# Design review of an antibody Fv against MLP328

The Fv covers a patch of β-sheet on MLP-like protein 328 (MLP328) from Arabidopsis thaliana, together with a neighboring loop and flanking helical segments. All structures and binding effects described here are model predictions, and none is an experimental finding.

Target sequence: MATSGTYVTEVPLKGSAEKHYKRWRSENHLFPDAIGHHIQGVTIHDGEWDSHGAIKIWNYTCDGKPEVFKERREIDDENMAVTFRGLEGHVMEQLKVYDVIFQFIQKSPDDIICKITMIWEKQNDDMPEPSNYMKFVKSLAADMDDHVLKA

Starting design: VH: EVQLVQSGAEVKKPGSSVKVSCKASGGTFRSYAIGWVRQAPGQGLEWMGGIIPIFGTADYAQKFQGRVTITADESTTTAYMELSGLTSDDTAVYYCAREGDYWYGMDVWGQGTTVTVSS VL: EIVLTQSPDFQSVTPKEKVTITCRASQSIGSYLHWYQQKPDQPPKLLIKYASQSFSGVPSRFSGSGSGTDFTLTINGLEAEDAGTYYCHQSSSLPYTFGPGTKVDIK

The two are predicted to dock like this:
């Protein structure tokens, strides 16, 4: 039974990697309007919407349960990747490490991949692995696809 | 049905502190923000700070940073706001309020606690 | 810190007339703008959440609109019980802030 691990998955999306990246990097305030059944709110705790090192608070529904989550993000423009590093929230009662990396990779003019990497460590051996959170973040990427402007 | 019930009115001397309680009932406590909002006589609403109990730490408006301490006790479903170094400018009604299920606006308000600071 | 301004400061309005109150944010807050009504000696009451969504039990004469920096609360057919002070509130960025209020009286 693993106490830490890394999950990796790829979500096929359409359009422009740069526009998808911009949404996740800089435009989290648009998430409730776009995917409001998943994300009900995003509030800036510290920094700006587009700042490396910004701290944001997310209000979301996972498996029918409302949760809250505080993260600090790291921006990697060279690789079109944004990392959400878990600080506090329901997920942090289960996990002492929870880092989620969203990377947007252009495969062809209209086809992209969102590569999602989740780095995790359980609070203790009795906690479940975070497979439900991986399923959740995959659904966010997939459902956001229709709402991003095409290149 | 969520309700917020605050402690009673207080009369304080300048330089002292006041601690107001806000007891929540009828809902989930730990996952929803409790904010503190004050209103001086004839004046508007002023957000002082707030706490999401599961986070265990509070956030404050800059004006009150260093003077206000906001805490939450999950075992009693009670939030507290303590304001120190009182002056006559702190005479106000102090409200606690909770954000709704979807974190859009303060949907439940306490009845208010009048704090009077006089010599 | 995001500053909210409201206009007008005060309105005296004939019953059944339309009331329009504006709120402007110092930077974009998306739709994270909420409206409250406060009657004398009472706590505020939530009317409109998330710019345009009516809170439960709010009469249909109240509506909200706008996004970004410019928001409007409309009372379409003012009733006597609507007298009070109206505040906007943003939850886009901590610290949260309120507008200064708009007082509405019945003529």
């Amino acid at each position: 039974m693993a106490t830490s691990g890394t999950y990796v998955t790829e979500v096929p999306l359409k359009g422009s990697a740069e526009k998808h990246y911009k949404r996740w990097r800089s435009e989290n305030h648009l998430f409730p309007d776009a995917i409001g059944h998943h994300i009900q709110g995003v509030t800036i705790h510290d920094g700006e919407w587009d700042s490396h090192g910004a701290i944001k608070i997310w209000n979301y529904t996972c498996d029918g349960k409302p949760e809250v989550f505080k993260e600090r993000r790291e921006i990697d423009d060279e690789n079109m990747a944004v990392t959400f590093r878990g600080l506090e929230g329901h997920v942090m009662e289960q996990l002492k490490v929870y880092d989620v990396i969203f990377q947007f990779i252009q495969k062809s003019p209209d086809d992209i991949i969102c590569k999602i990497t989740m780095i995790w460590e359980k609070q203790n051996d009795d906690m479940p692995e975070p497979s439900n959170y991986m399923k959740f973040v995959k659904s966010l990427a997939a459902d956001m696809d229709d709402h991003v402007l095409k290149a | 049905e969520v309700q917020l019930v605050q402690s009673g009115a207080e009369v304080k001397k300048p330089g002292s502190s006041v601690k107001v309680s806000c007891k929540a009932s009828g809902g989930t406590f730990r996952s929803y923000a409790i904010g503190w909002v004050r209103q001086a006589p004839g004046q508007g609403l002023e957000w002082m700070g707030g706490i999401i109990p599961i986070f265990g730490t509070a956030d404050y408006a800059q004006k009150f940073q260093g003077r206000v301490t906001i805490t939450a006790d999950e075992s009693t479903t009670t939030a507290y706001m303590e304001l120190s170094g009182l002056t006559s400018d702190d005479t106000a009604v102090y409200y606690c309020a909770r954000e709704g299920d979807y974190w859009y606006g303060m949907d439940v308000w306490g009845q208010g606690t009048t704090v009077t600071v006089s010599s | 810190e995001i500053v909210l301004t409201q206009s007008p400061d005060f309105q005296s309005v004939t019953p059944k007339e339309k009331v329009t109150i504006t709120c402007r944010a110092s930077q974009s807050i998306g739709s994270y703008l909420h409206w409250y009504q406060q009657k004398p000696d009472q706590p505020p009451k939530l009317l409109i959440k998330y710019a345009s969504q009516s809170f439960s039990g709010v009469p249909s004469r109240f509506s909200g609109s706008g996004s970004g920096t410019d928001f409007t609360l409309t009372i379409n057919g003012l009733e006597a019980e609507d007298a009070g002070t109206y505040y906007c509130h943003q939850s886009s960025s901590l610290p949260y802030t309120f507008g200064p209020g708009t007082k509405v009286d019945i003529k």

HC and LC mark the binder's heavy and light chains, and residues without either label belong to the target. Numbering runs sequentially along each chain.

At the start, HC F55 in CDR-H2 lies against target I57, V68, F69, K70, E88 and G89, while CDR-H1 reaches H90 and E93. HC W103 in CDR-H3 rests on target I57, W58 and N59. CDR-L3 hydrogen-bonds through its backbone to target T43 and I44, and CDR-L1 and CDR-L2 meet the helix around P32. Each step applies substitutions to the working design, the best so far, and is compared with it.

Step 1. HC R30S/G105A and LC Y32S come together. HC R30 forms a salt bridge with target E93, HC G105 has no stable contact, and LC Y32 lies against target H29 and P32 while hydrogen-bonding to the V42 backbone. Our model estimates that the set leaves binding essentially unchanged, and it is not kept. HC S30 only grazes target H90, and the other two new residues make no lasting contact. HC Y104 gains target N59, but HC F55 and HC W103 lose some packing. Opposing effects may be cancelling.

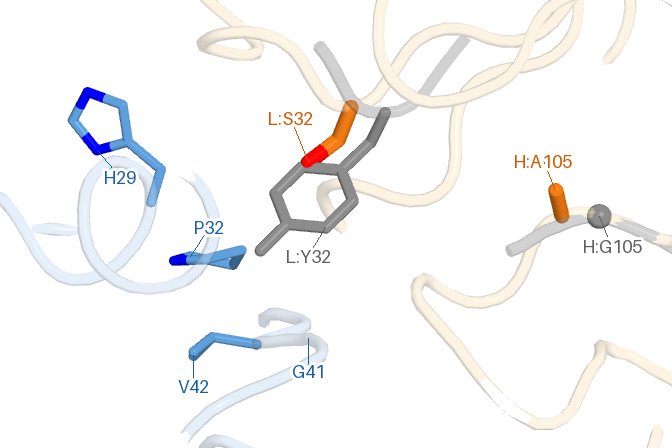
LC Y32S and HC G105A, with old side chains in gray, new ones in orange, and target H29, P32, G41 and V42 in blue. The close-ups each come from a single predicted structure, whose polar contacts are dashed; only those that persist from model to model count as bonds in the text.

Step 2. HC R30S and LC Y32S/S92Y remove the same arginine and tyrosine and enlarge a CDR-L3 serine whose backbone pairs with that of target I44. Our calculations indicate that this strongly disfavors complex formation, so the starting design stands. The binder cannot be placed reliably, which leaves no contacts to interpret and no single substitution to blame.

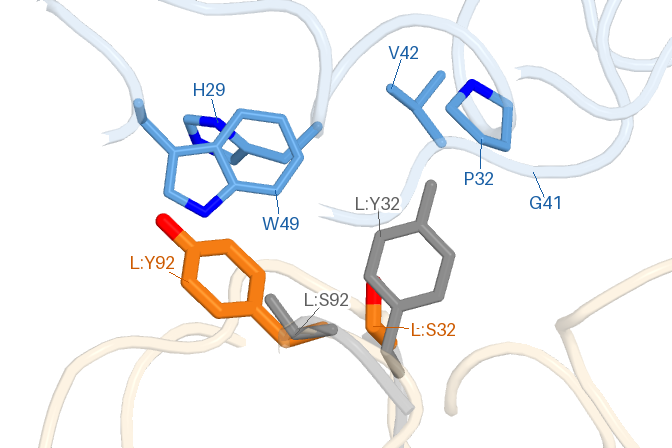
LC Y32S/S92Y beside target H29, P32, G41, V42 and W49.

Step 3. HC R30S/A33W and LC Y32S combine those two removals with a tryptophan at a CDR-H1 position that has no regular target contact. According to the structural model, the combination greatly decreases binding, and it is discarded. No dependable binding geometry emerges. The tryptophan may crowd neighboring loops, although its effect is not isolated.

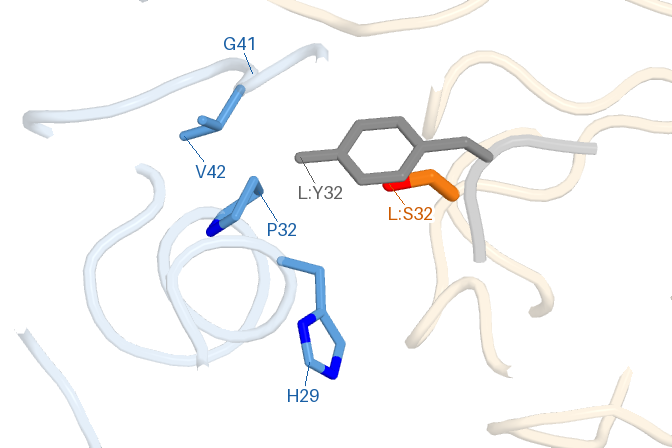
LC Y32S with target H29, P32, G41 and V42.

Step 4. LC Y32S alone removes the CDR-L1 ring that meets target H29, P32 and V42. Our model estimates that it boosts binding, and it enters the working design. The serine makes no stable contact, HC F55 loses target F69, and HC W103 loses W58, so the contacts do not explain the gain. The result does suggest that HC R30S, HC G105A or both offset this benefit in step 1.

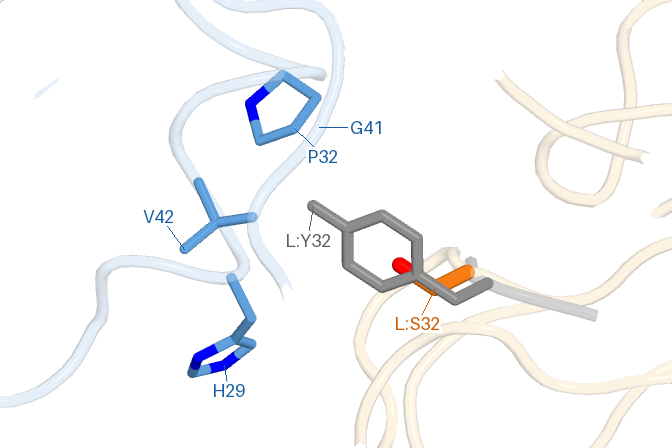
The LC Y32S site near target H29, P32, G41 and V42.

Step 5. HC R30S and LC S92R replace the partner of target E93 and the serine whose backbone bonds to I44. Our calculations indicate that the pair strongly disfavors complex formation, and it is dropped. The modelled placement is too uncertain to read. A long, charged side chain may fit poorly near target H29 and W49, but the missing salt bridge could also contribute.

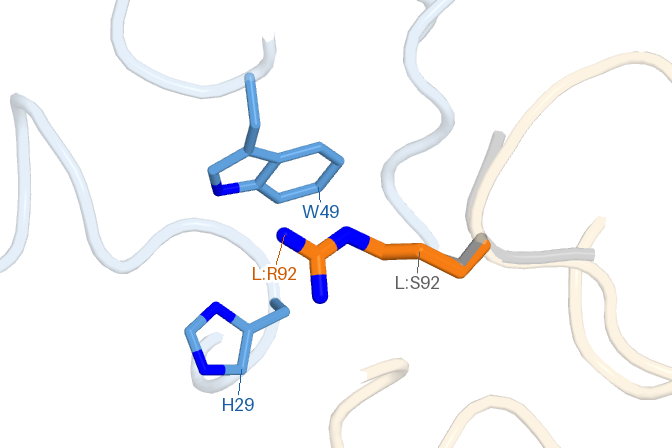
LC S92R with target H29 and W49.

Step 6. HC R30S/S31D changes two CDR-H1 residues, one bridging to target E93 and the other hydrogen-bonding to H90. According to the structural model, this decreases binding, and the working design stays as it is. Neither new residue holds a target contact, and packing of HC Y104 on P32 and LC Y96 on T43 disappears. Losing two polar links is a likely cause, perhaps compounded by placing an acid near target E93.

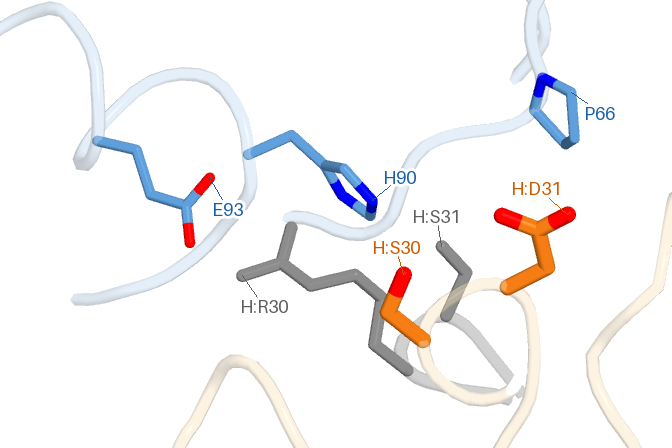
HC R30S/S31D with target P66, H90 and E93.

Step 7. HC R30S and LC S31R remove the bridge to target E93 and replace a CDR-L1 serine that hydrogen-bonds to D33 in the working design. Our model estimates that binding is sharply diminished, and neither is kept. Arginine could in principle pair with target D33, but there is no trustworthy structure in which to check this, and the two effects cannot be separated.

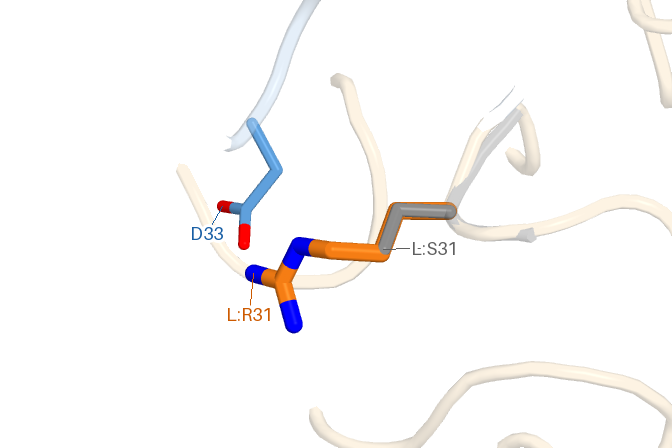
LC S31R beside target D33.

Step 8. HC G50W/E99F and LC S32Y/S93R enlarge four residues, including a return to the original CDR-L1 tyrosine. Of the old residues, only LC S93 reaches the target, brushing T43 and I44. Our calculations indicate that the set favors complex formation, and all four are carried forward. LC R93 lies along target I44, hydrogen-bonds to the G47 backbone and forms a salt bridge with E48. HC W50 and LC Y32 touch the target lightly, and HC F99 has no steady contact. HC W103 gains target G41 and V42 and HC F55 regains F69, while HC Y104 and LC Y50 lose some packing. The arginine's match to the acidic loop is the most visible explanation, though the credit belongs to the group.

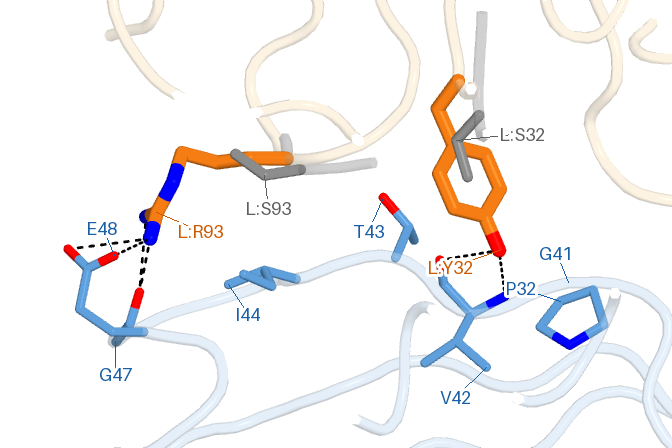
LC S32Y/S93R with target P32, V42, T43, I44, G47 and E48.

Step 9. HC F99Y/W103F alters two CDR-H3 aromatics. HC F99 has no persistent contact, whereas HC W103 spans target G41 to T43 and I57 to N59. According to the structural model, binding is about the same, and the pair is not adopted. HC F103 keeps only the I57 to N59 stretch, HC Y99 stays off the target, and HC Y104 regains Q40. The smaller ring appears to supply enough packing in this setting.

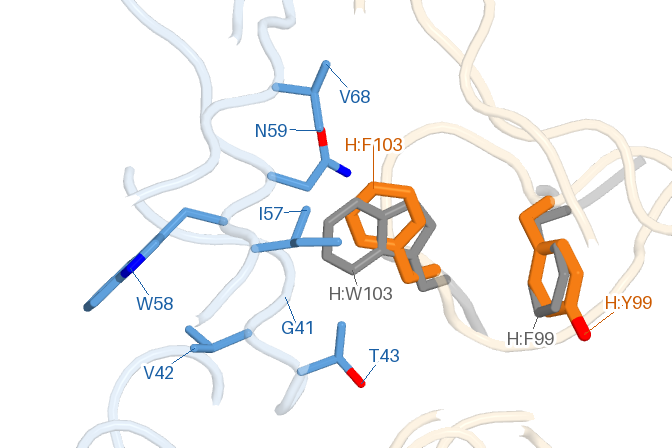
HC F99Y/W103F with target G41 to T43, I57 to N59, and V68.

Step 10. HC T57N and LC Y50K/S92F affect three loops. HC T57 hydrogen-bonds to target E88, LC Y50 bonds to and rests against D33, and the LC S92 backbone bonds to T43 and I44. Our model estimates that the set diminishes binding, so it is set aside. LC K50 forms a salt bridge with target D33, and LC F92 adds packing on H29 and W49 with its backbone bonds intact, but HC N57 scarcely reaches E88. The lost hydrogen bond or tyrosine ring may outweigh these additions.

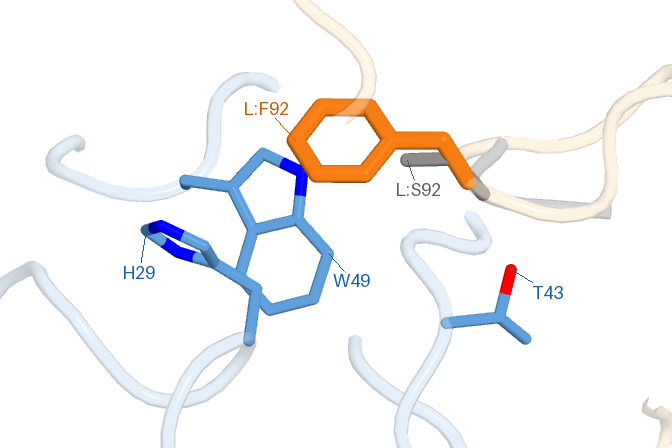
LC S92F with target H29, T43 and W49.

Step 11. HC G35S/F99Y changes a CDR-H1 residue and a CDR-H3 residue, neither in steady contact with the target. Our calculations indicate that the pair is roughly neutral toward complex formation, and it is not retained. The new side chains also make no lasting contact. HC W103 loses target V42 and LC Y50 loses its hydrogen bond to D33, apparently at little net cost.

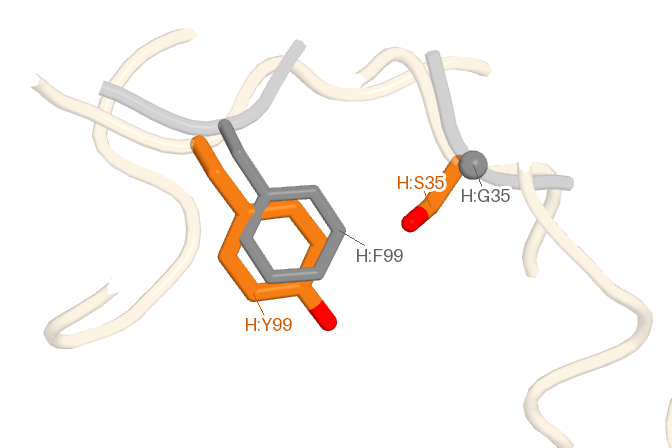
HC G35S/F99Y, with no target residue near enough to be drawn.

Step 12. HC F99Y/D101S is combined with LC S31R. HC D101 grazes target N59, while HC F99 and, by now, LC S31 have no stable contact. According to the structural model, the set increases binding, and all three join the working design. HC S101 lightly touches target Q40 and N59, LC R31 just reaches D33, HC Y99 remains out of contact, and HC W103 gains V68. These small shifts explain little, but removing an acid and adding a base may suit a site rich in carboxylates. HC F99Y appears in two neutral pairs, which hints that the other substitutions matter more. The contrast with step 7 suggests that LC R31 is acceptable in some backgrounds.

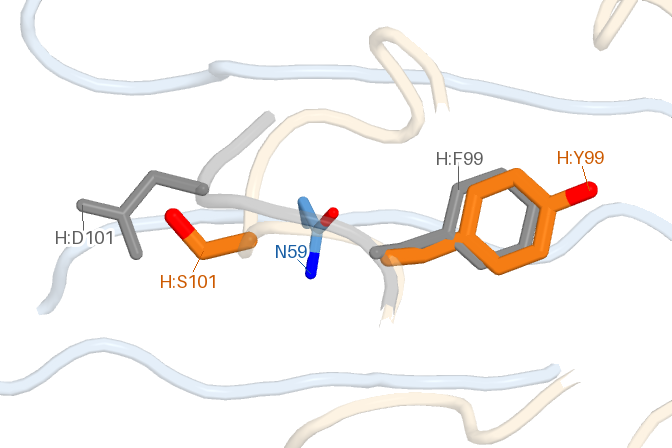
HC F99Y/D101S near target N59.

Step 13. LC S92Y alone replaces the serine whose backbone bonds to target T43 and I44. Our model estimates no appreciable change in binding, and the serine stays. The tyrosine preserves both bonds and adds packing and a hydrogen bond to target W49, with a few contacts shifting elsewhere. This position seems to work mainly through its backbone, and tyrosine here is unlikely to be the sole cause of the loss in step 2.

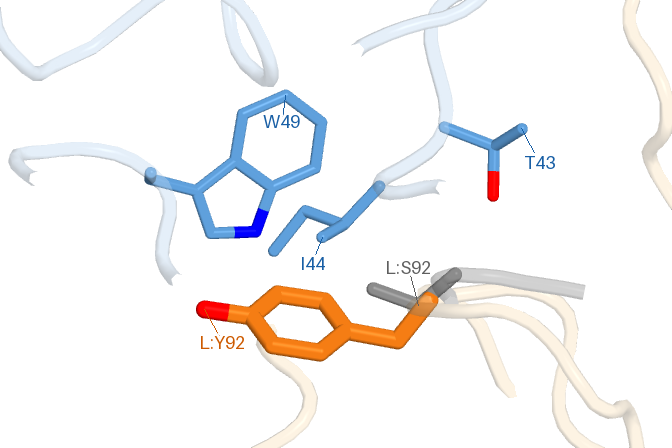
LC S92Y with target T43, I44 and W49.

Step 14. HC S101P/Y102T replaces a CDR-H3 serine that brushes target Q40 and N59 and a tyrosine that rests on Q40. Our calculations indicate little effect on complex formation, and the working design is unchanged. HC P101 makes a backbone hydrogen bond to target N59, and HC T102 still meets Q40, suggesting that this contact does not need an aromatic ring.

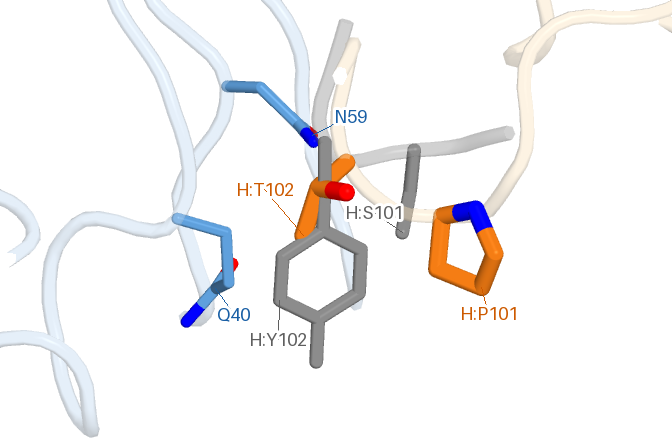
HC S101P/Y102T with target Q40 and N59.

Step 15. HC T28E puts an acid at a CDR-H1 position with no consistent target contact. According to the structural model, binding is largely unaffected, and the substitution is not kept. The glutamate only skims target H90, while HC Y104 gains Q40 and LC Y32 gains G41. The position is probably too peripheral to matter much.

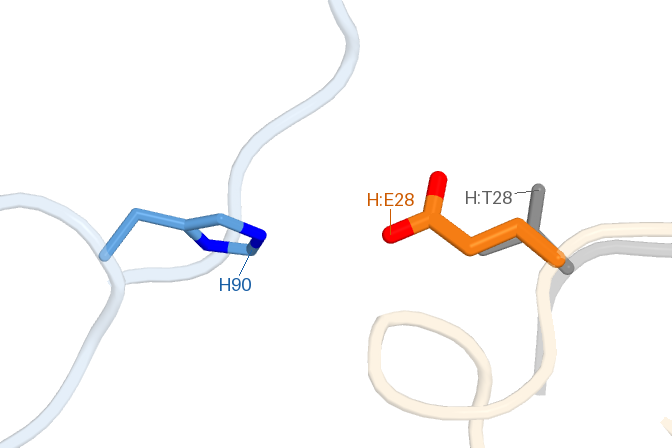
HC T28E beside target H90.

The best design overall is the one from step 12, which differs from the start by HC G50W/E99Y/D101S and LC S31R/S93R. It is predicted to bind far better than the starting design, and its interface is modelled with confidence.

Final design: VH: EVQLVQSGAEVKKPGSSVKVSCKASGGTFRSYAIGWVRQAPGQGLEWMGWIIPIFGTADYAQKFQGRVTITADESTTTAYMELSGLTSDDTAVYYCARYGSYWYGMDVWGQGTTVTVSS VL: EIVLTQSPDFQSVTPKEKVTITCRASQSIGRYLHWYQQKPDQPPKLLIKYASQSFSGVPSRFSGSGSGTDFTLTINGLEAEDAGTYYCHQSSRLPYTFGPGTKVDIK

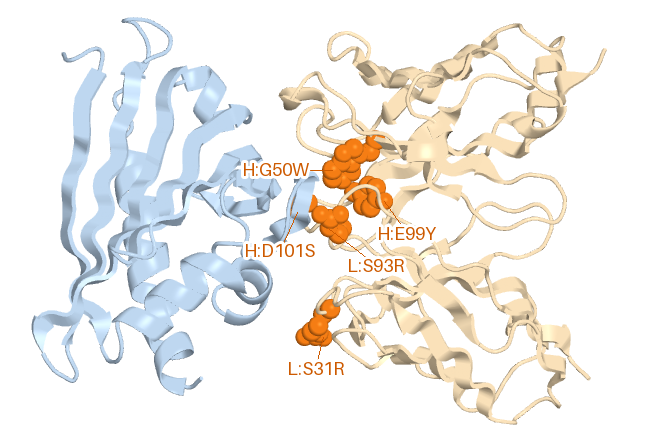
The final complex, with the target in pale blue, the binder in pale orange, and side chains that differ from the start as orange spheres.

The predictions favor a binder that covers the sheet with hydrophobic side chains and makes polar links around it. HC F55 supplies an aromatic ring over target I57, V68 to K70, E88 and G89, supported by HC I52 and HC I54, though none of these three is varied here. HC position 103 suits an aromatic against target I57 and N59, with tryptophan reaching further and phenylalanine tolerated. The backbone of LC residues 91 to 94 holds target T43 and I44, and serine suffices at LC position 92.

Around that center, the predictions favor basic or hydrogen-bonding partners: HC R30 for target E93, LC R93 for E48, HC S31 for H90, HC D59 for H45, and LC Y50 for D33. Threonine is the safer choice at HC position 57, and a neutral residue suits HC position 101. Most of these preferences rest on grouped substitutions or on modelled contacts alone.

The predictions argue against giving up HC R30 while adding bulk elsewhere. Every large predicted loss combines HC R30S, serine at LC position 32 and a new bulky residue. Extra contacts are also a poor guide by themselves, since neither aromatic packing on target W49 nor a lysine bridge to D33 comes with better predicted binding.